# Nanobody design against 7,8-dihydroneopterin aldolase

Target, 7,8-dihydroneopterin aldolase: MNDKIFLEGMRFYGYHGVLEAENEIGQIFLVDIYLTLDLKDAGESDSVFETVNYADVYEDVKEIMEGTPVNLLEHLAEHIAKRINSHYNRVMETRVRITKENPPIPGHYKGVGIEITRVNQS

Starting nanobody binder, numbered sequentially along its chain: QVQLVESGGGLVQAGGSLRLSCAASGYTSSIRTMGWFRQAPGKEREGVAAMNWNTGEPLYADSVKGRFTISRDKGKNTVYLQMDSLKPEDTATYYCAATSRFGFDSTDTQWGQGTQVTVSS

Predicted complex (target, then binder):
């Protein structure tokens, strides 16, 4: 199955990280999400009732990203994937990418981040 | 948790009207969206109408637009479905649904027991 709903380029201001500057000053985190599910029924019926509402997904992500600061992007991504997999019956797999565009880390790059994929086993 | 009780189903001739009611009880402060689904024998359950509980903004399946009207009484925690110009194809068990989400594809959607609507030709 390769059908997906996606939310790309979500931007959240947060205080996550292990560095004091990250916890005190904060930064923008970019989140990209790809949900694997069967879109055939919704596509054939034109029914808003046969799919996952991405406004609900956005609110789930926002709640986690704007919640209590955590140390690791891996923890944020895991929490998001678990939340989505547990809340939406149609979702088969959740892929989460989180990027720090301007981390307080020496170097020349556009950003640093992580990406995980979690199969929904419910 | 929220408990939902539907009423108002029955037998009606084609072209007729019925009004369904669904009263919500329990932890009703959590409700964001309420709506109606239906299931005909041998078919999958399908969405009919939904309403944002706070704004009253309705949403309808294409098959019922212009014939069905969803409404609410927030004071009674009750949602209604006015069904006009009924057709034999509208024959189904109608289920009330409530959720703390905008959409109904989530594990926190609560369902009523259903009420039968039969439209004779």
């Amino acid at each position: 199955m390769n059908d997906k709903i996606f939310l790309e380029g979500m931007r959240f201001y947060g205080y996550h990280g292990v560095l004091e500057a990250e916890n005190e000053i904060g930064q923008i985190f970019l989140v990209d999400i790809y949900l694997t599910l069967d879109l055939k029924d919704a596509g054939e019926s034109d029914s808003v009732f046969e799919t996952v509402n991405y406004a609900d997904v956005y609110e789930d992500v926002k709640e986690i990203m704007e919640g209590t600061p955590v140390n690791l992007l891996e923890h944020l991504a895991e929490h998001i994937a678990k939340r989505i997999n547990s809340h939406y019956n149609r979702v088969m797999e959740t892929r989460v990418r989180i990027t720090k565009e301007n981390p307080p880390i020496p170097g020349h790059y556009k950003g640093v981040g992580i990406e995980i994929t979690r199969v929904n086993q419910s | 948790q929220v408990q939902l009780v539907e009423s108002g189903g029955g037998l009606v001739q084609a072209g007729g009207s019925l009004r369904l009611s669904c009263a919500a009880s329990g932890y009703t402060s959590s409700i964001r969206t309420m709506g109606w689904f239906r299931q005909a024998p041998g078919k999958e359950r399908e969405g009919v109408a939904a309403m944002n509980w706070n704004t009253g903004e309705p949403l309808y399946a294409d098959s019922v637009k212009g014939r069905f009207t969803i409404s609410r009484d927030k004071g009674k925690n009750t949602v209604y479905l006015q069904m006009d110009s009924l057709k034999p194809e509208d024959t189904a068990t109608y289920y009330c649904a409530a959720t703390s989400r905008f959409g109904f594809d989530s594990t926190d959607t609560q369902w009523g027991q259903g009420t039968q609507v039969t439209v004779s030709s």

All structures and effects on binding here were computational predictions of the interface, not measurements.

## Round 1: Ser106 to Pro

The binder's Ser106, in CDR3, was swapped for Pro. It had no known contacts, since the starting design could not be placed reliably on the target. With this swap, predicted affinity fell. The variant could not be placed either, so no contact explained the drop, and the starting design remained the parent.

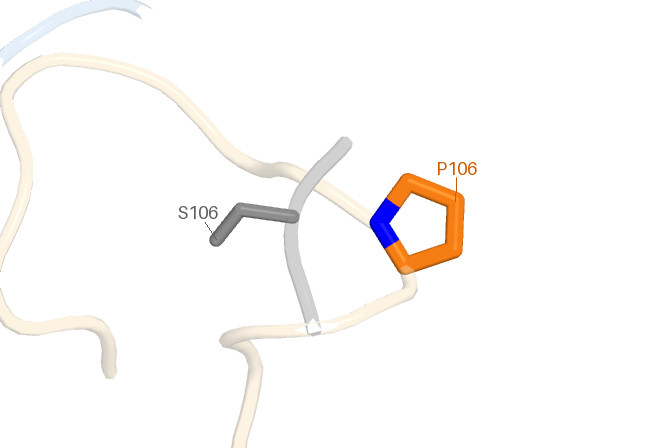
Ser106 to Pro, with the old binder laid onto the new pose, the old side chain gray and the new one orange; target residues, blue in close-ups, are too distant to be drawn here. These views use one predicted model apiece and draw its polar contacts as dashes; the text counts only contacts that most of the models share.

## Round 2: Thr107 to Tyr

The binder's Thr107, also in CDR3 and without known contacts, became Tyr. Once Tyr was in the sequence, predicted affinity was higher. The binder now took up a defined position, with Tyr107 against the target's His87. An aromatic ring reaches farther than Thr and offers a flat face to histidine, which may have anchored the loop. This variant became the parent.

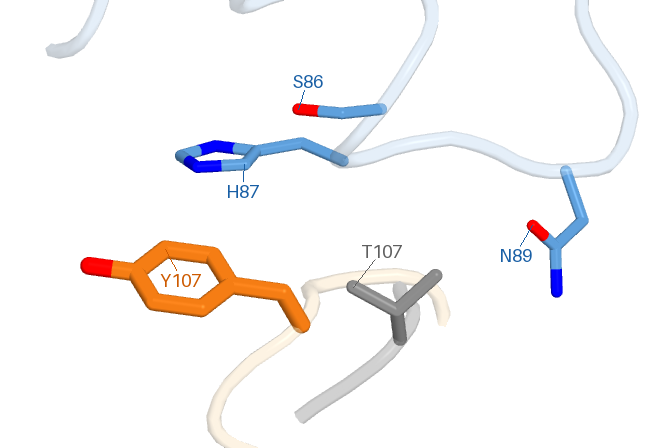
Thr107 to Tyr, with target Ser86, His87 and Asn89.

## Round 3: Arg101 to Lys, Tyr107 to Thr

In CDR3, Arg101 became Lys and Tyr107 returned to Thr. Arg101 had lain against the target's Asp56, with salt bridges to Asp56 and Asp60 and hydrogen bonds to Tyr88 and the Asp56 backbone. Tyr107 had rested on target His87. The change loosened the predicted hold, and no dependable pose remained. Lys keeps the charge but lacks arginine's spread of hydrogen-bond donors, though undoing round 2 could alone have explained the loss.

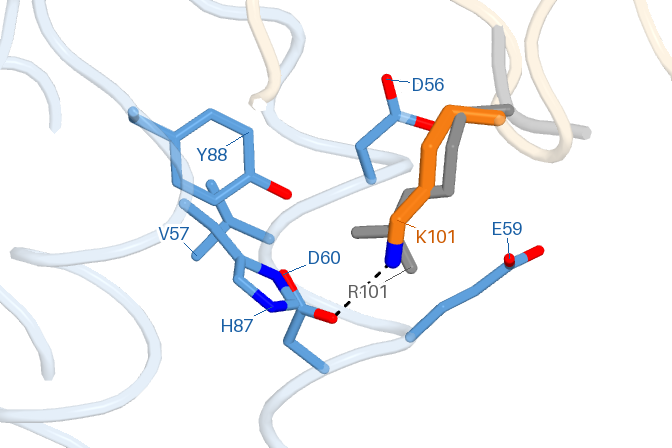
Arg101 to Lys, with target Asp56, Val57, Glu59, Asp60, His87 and Tyr88.

## Round 4: Ser106 to Asp

The binder's Ser106, which only grazed target His87, became Asp. The variant was predicted to be a far worse binder than the parent, and its placement was uncertain. So light a contact hardly explained this. Added negative charge near an acidic surface, or a change in loop shape, may have contributed.

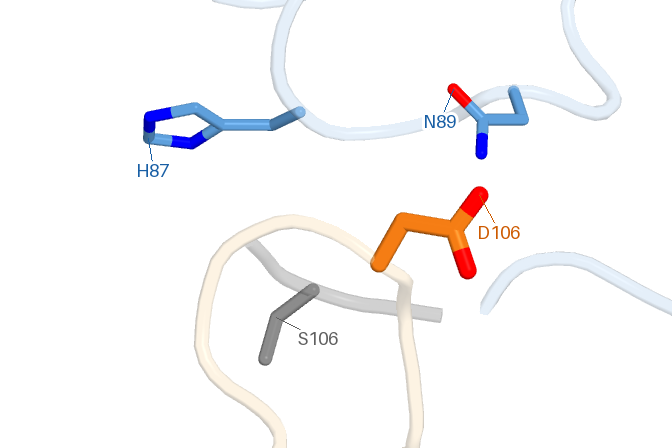
Ser106 to Asp, laid onto the earlier design's pose, with target His87 and Asn89.

## Round 5: Phe102 to Ser, Tyr107 to Ala

In CDR3, Phe102 became Ser and Tyr107 became Ala. Phe102 had covered the target's Ala55 and Asp56, its backbone hydrogen-bonding to Asp56, while Tyr107 had met His87. Judged against the parent, the modelled hold was far looser, with no settled binding mode. Both swaps traded a ring for a small side chain, probably costing buried surface, but their shares could not be separated.

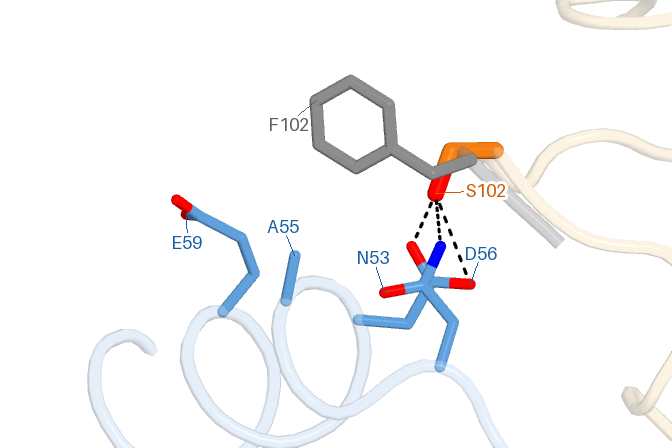
Phe102 to Ser, with target Asn53, Ala55, Asp56 and Glu59.

## Round 6: Tyr107 to His

The binder's Tyr107, lying against target His87, was swapped for His. With this swap, computed affinity fell, and the binder lost its defined position. Aromatic character alone was apparently not enough: His is shorter and more polar than Tyr and lacks its hydroxyl.

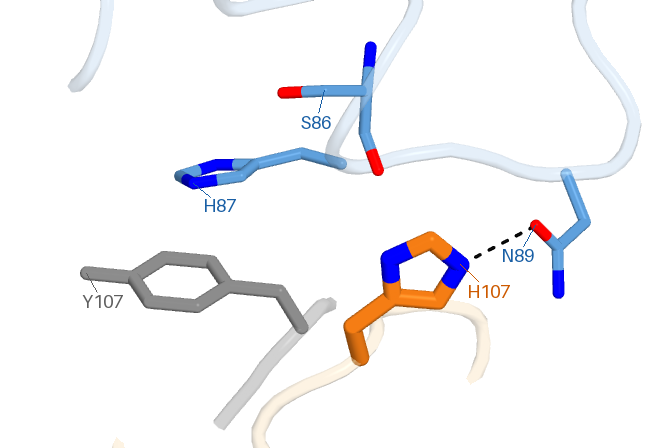
Tyr107 to His, with target Ser86, His87 and Asn89.

## Round 7: Arg101 to Tyr, Asp105 to Ser

In CDR3, Arg101 became Tyr and Asp105 became Ser. Arg101 had engaged the target's Asp56, Asp60 and Tyr88, and Asp105 had formed a salt bridge with target Arg90. Once both swaps were in, expected affinity was much lower. No reliable contacts emerged. Neither new residue could form a salt bridge, and the loss of a cation beside the target's aspartates was a plausible cause, though it was not isolated.

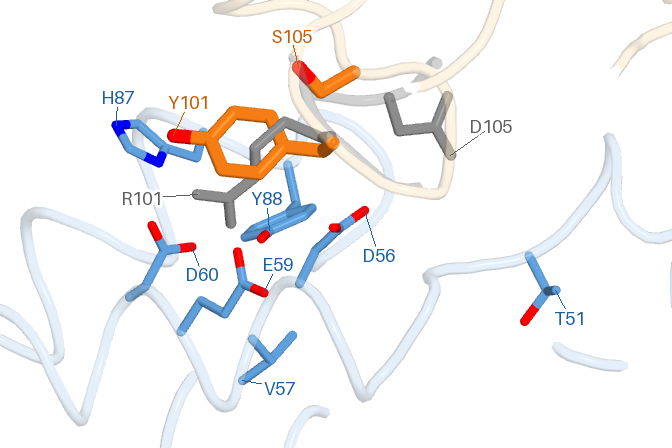
Arg101 to Tyr and Asp105 to Ser, laid onto the earlier design's pose, with target Thr51, Asp56, Val57, Glu59, Asp60, His87 and Tyr88.

## Round 8: Gly103 to Gln

The binder's Gly103, whose backbone hydrogen-bonded to target Asp56 from CDR3, became Gln. The change left the predicted hold much looser and the pose unresolved. Gln can make the same backbone bond, so that contact did not explain the result. A flexible polar side chain may have been a poor match for the nearby target Val48 and Val52.

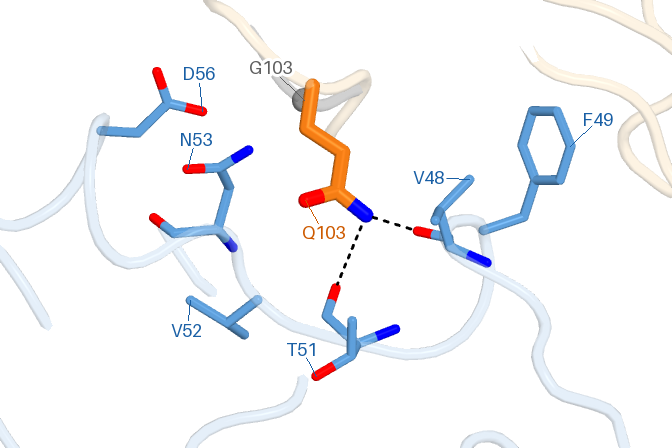
Gly103 to Gln, with target Val48, Phe49, Thr51, Val52, Asn53 and Asp56.

## Round 9: Arg32 to His, Phe102 to Met

Arg32 in CDR1 became His, and Phe102 in CDR3 became Met. Arg32 had formed a salt bridge with the target's Glu59, and Phe102 had sat on Ala55 and Asp56. The variant was modelled as a worse binder than the parent and could not be positioned with certainty. Mostly neutral His would be a poor partner for Glu59, and Met is more flexible than Phe; either could have mattered.

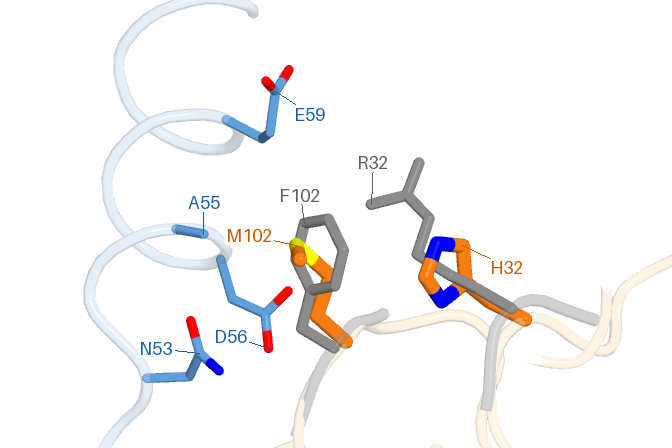
Phe102 to Met and Arg32 to His, with target Asn53, Ala55, Asp56 and Glu59.

## Round 10: Gly103 to Lys, Tyr107 to Leu

The binder's Gly103 became Lys and Tyr107 became Leu. They had supplied a backbone hydrogen bond to target Asp56 and packing against His87, respectively. Judged against the parent, the computed hold was far looser, and no clear interface formed. Lys may have shared the drawback of Gln at 103, while Leu removed the ring at 107.

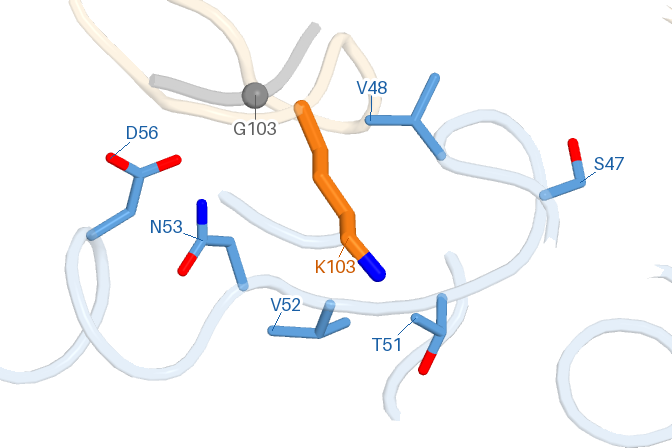
Gly103 to Lys, with target Ser47, Val48, Thr51, Val52, Asn53 and Asp56.

## Round 11: Arg101 to Tyr, Ser106 to Gln

The binder's Arg101, partner of target Asp56, Asp60 and Tyr88, became Tyr, and Ser106, which brushed His87, became Gln. With these swaps, predicted affinity fell sharply, and the placement became unreliable. The echo of round 7 pointed toward the lost arginine, but Ser106 had also been sensitive to substitution.

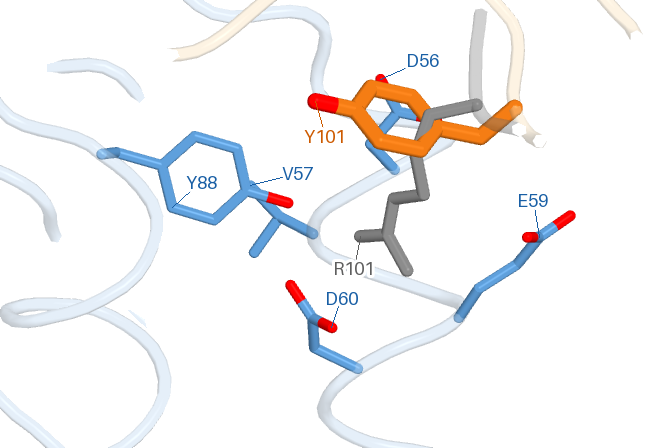
Arg101 to Tyr, laid onto the earlier design's pose, with target Asp56, Val57, Glu59, Asp60 and Tyr88.

## Round 12: Arg101 to Lys, Phe102 to Leu

The binder's Arg101 became Lys and Phe102 became Leu. Both had touched target Asp56, with Arg101 also reaching Asp60 and Tyr88, and Phe102 reaching Ala55. Once the pair was in, modelled affinity was much lower, with no trustworthy pose. Tyr107 was intact this time, which strengthened the suspicion that Lys could not stand in for Arg, although the effect of Leu was not separated.

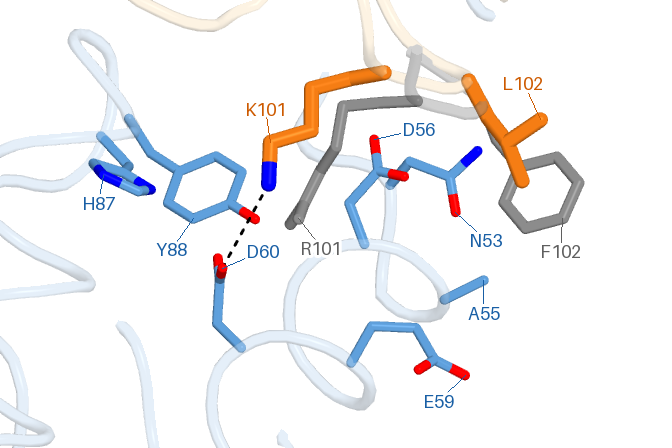
Arg101 to Lys and Phe102 to Leu, with target Asn53, Ala55, Asp56, Glu59, Asp60, His87 and Tyr88.

## Round 13: Tyr107 to Glu

The binder's Tyr107, still resting on target His87, became Glu. The change made the expected hold far looser and left the binder without a definite position. Glu might in principle pair with a protonated histidine, but the result suggested that this spot favored a broad ring over a negative charge.

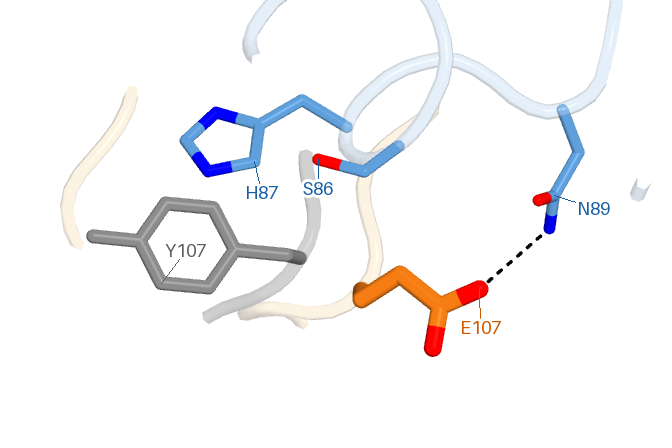
Tyr107 to Glu, with target Ser86, His87 and Asn89.

## Round 14: Phe102 to Leu, Asp105 to Tyr

The binder's Phe102 became Leu and Asp105 became Tyr. Phe102 had contacted target Ala55 and Asp56, and Asp105 had paired with target Arg90. The variant was predicted to be a far better binder than the parent, and replaced it.

Leu102 lay against target Asn53 and Asp56, keeping the backbone hydrogen bond to Asp56. Tyr105 nestled against Asp56 and Tyr88 and hydrogen-bonded to Asp56 and the Asn53 backbone. Tyr107 also gained a hydrogen bond to His87. Trading a salt bridge for ring packing and hydrogen bonds, while removing a negative charge near Asp56, plausibly helped, but neither swap was tested alone. The result also made Lys101 the likelier liability in round 12.

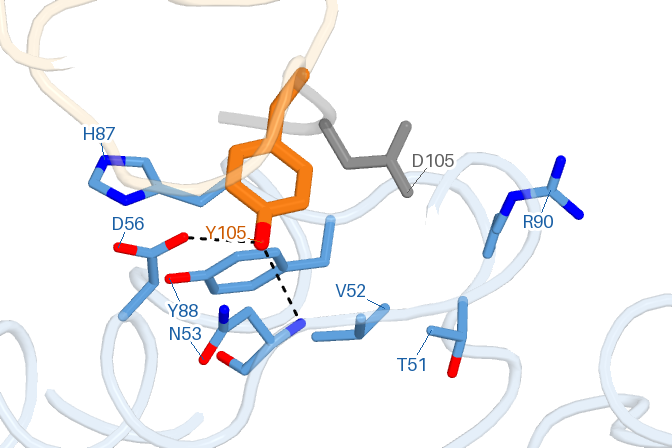
Asp105 to Tyr, with target Thr51, Val52, Asn53, Asp56, His87, Tyr88 and Arg90.

## Round 15: Leu102 to Val, Tyr107 to Arg

The binder's Leu102, which touched target Asn53 and Asp56, became Val. Tyr107, which lay against His87 and hydrogen-bonded to it, became Arg. Judged against the new parent, the predicted hold was far looser, and the pose was no longer well defined. Val may have been too short to replace Leu, and Arg may have fitted His87 poorly, like the earlier substitutes for Tyr.

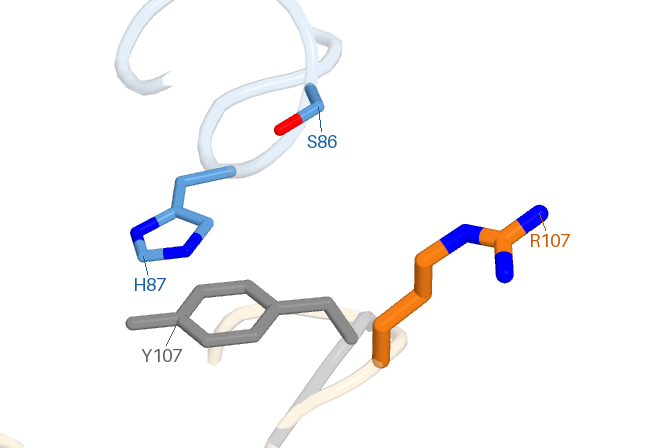
Tyr107 to Arg, laid onto the earlier design's pose, with target Ser86 and His87.

## Round 16: Arg32 to Lys, Gly103 to Tyr

The binder's Arg32, which had no consistent target contact in this parent, became Lys. Gly103, with its backbone hydrogen bond to target Asp56, became Tyr. With these swaps, computed affinity stayed about where it was, and the parent was retained.

Lys32 likewise found no lasting partner. Tyr103 kept the backbone bond and spread over target Val48, Thr51, Val52 and Asn53, while Tyr105 gained contact with Val52. Position 103 thus had room for a ring, at least in this parent, which may have suited the valines better than Gln or Lys. The added contacts did not explain the lack of a gain.

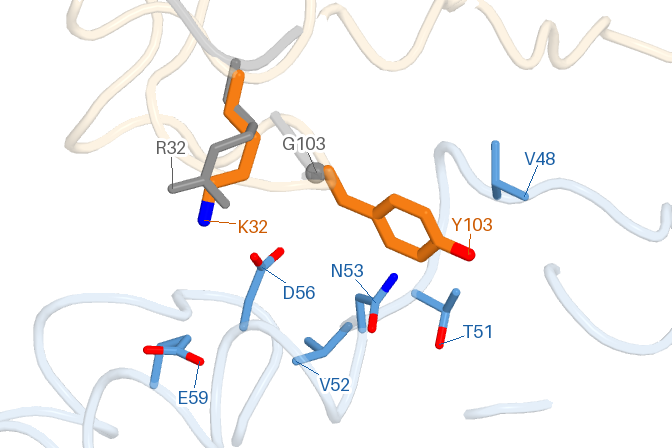
Gly103 to Tyr and Arg32 to Lys, with target Val48, Thr51, Val52, Asn53, Asp56 and Glu59.

## Round 17: Asn54 to Asp, Leu59 to Phe

In CDR2, Asn54 became Asp and Leu59 became Phe. Asn54 had made no persistent target contact, while Leu59 had leaned on the target's Val48 and Phe49. Once both swaps were in, predicted affinity was higher, and both were kept.

Asp54 also lacked a regular partner, and Phe59 touched only Val48. The ring may have covered that hydrophobic residue better, or Asp54 may have acted indirectly; the contacts did not settle it.

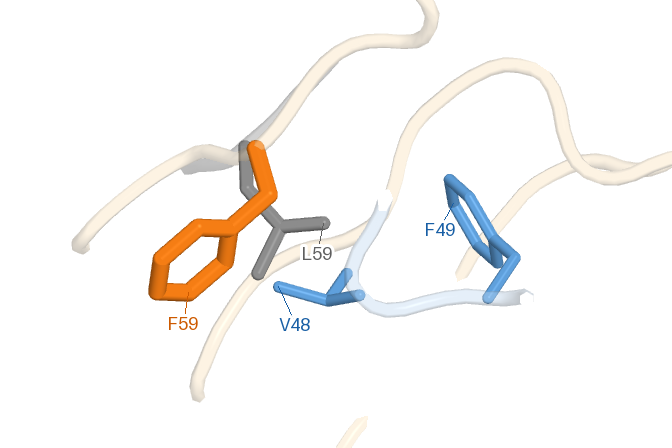
Leu59 to Phe, with target Val48 and Phe49.

## What the target wants from a binder

The round 17 variant was the best overall, with a confidently modelled interface and far better predicted binding than the start. It carried Asn54 to Asp, Leu59 to Phe, Phe102 to Leu, Asp105 to Tyr and Thr107 to Tyr.

Final binder: QVQLVESGGGLVQAGGSLRLSCAASGYTSSIRTMGWFRQAPGKEREGVAAMNWDTGEPFYADSVKGRFTISRDKGKNTVYLQMDSLKPEDTATYYCAATSRLGFYSYDTQWGQGTQVTVSS

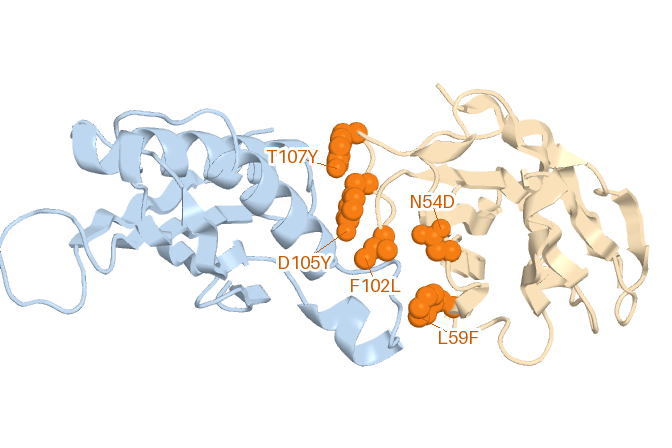
The whole final complex, with the target pale blue, the binder pale orange and side chains that differ from the start as orange spheres.

The predictions favored a CDR3 gathered around the target's Asp56. The binder's Arg101 paired with Asp56 and Asp60 and hydrogen-bonded to Tyr88, while the backbones of Leu102 and Gly103 also bonded to Asp56. Leu102 supplied a hydrophobic side chain against Asn53 and Asp56. From CDR1, Arg32 bridged to target Glu59, though not in every parent.

They also favored tyrosines, which can both pack and hydrogen-bond, at binder positions 105 and 107. Tyr105 engaged target Val52, Asn53, Asp56 and Tyr88, and Tyr107 engaged His87. Between them, the small Ser106 hydrogen-bonded to Asn89. The target's hydrophobic loop took nonpolar partners, with binder Phe59 on Val48, and Phe104, Ala50 and framework Phe37 on Phe49.

The predictions argued against replacing the binder's Tyr107, putting Pro or Asp at 106, or putting Gln at 103. They also disfavored every variant that lost Arg101 or carried Ser, Met or Val at 102, Lys at 103 or Gln at 106, although that evidence came only from paired swaps.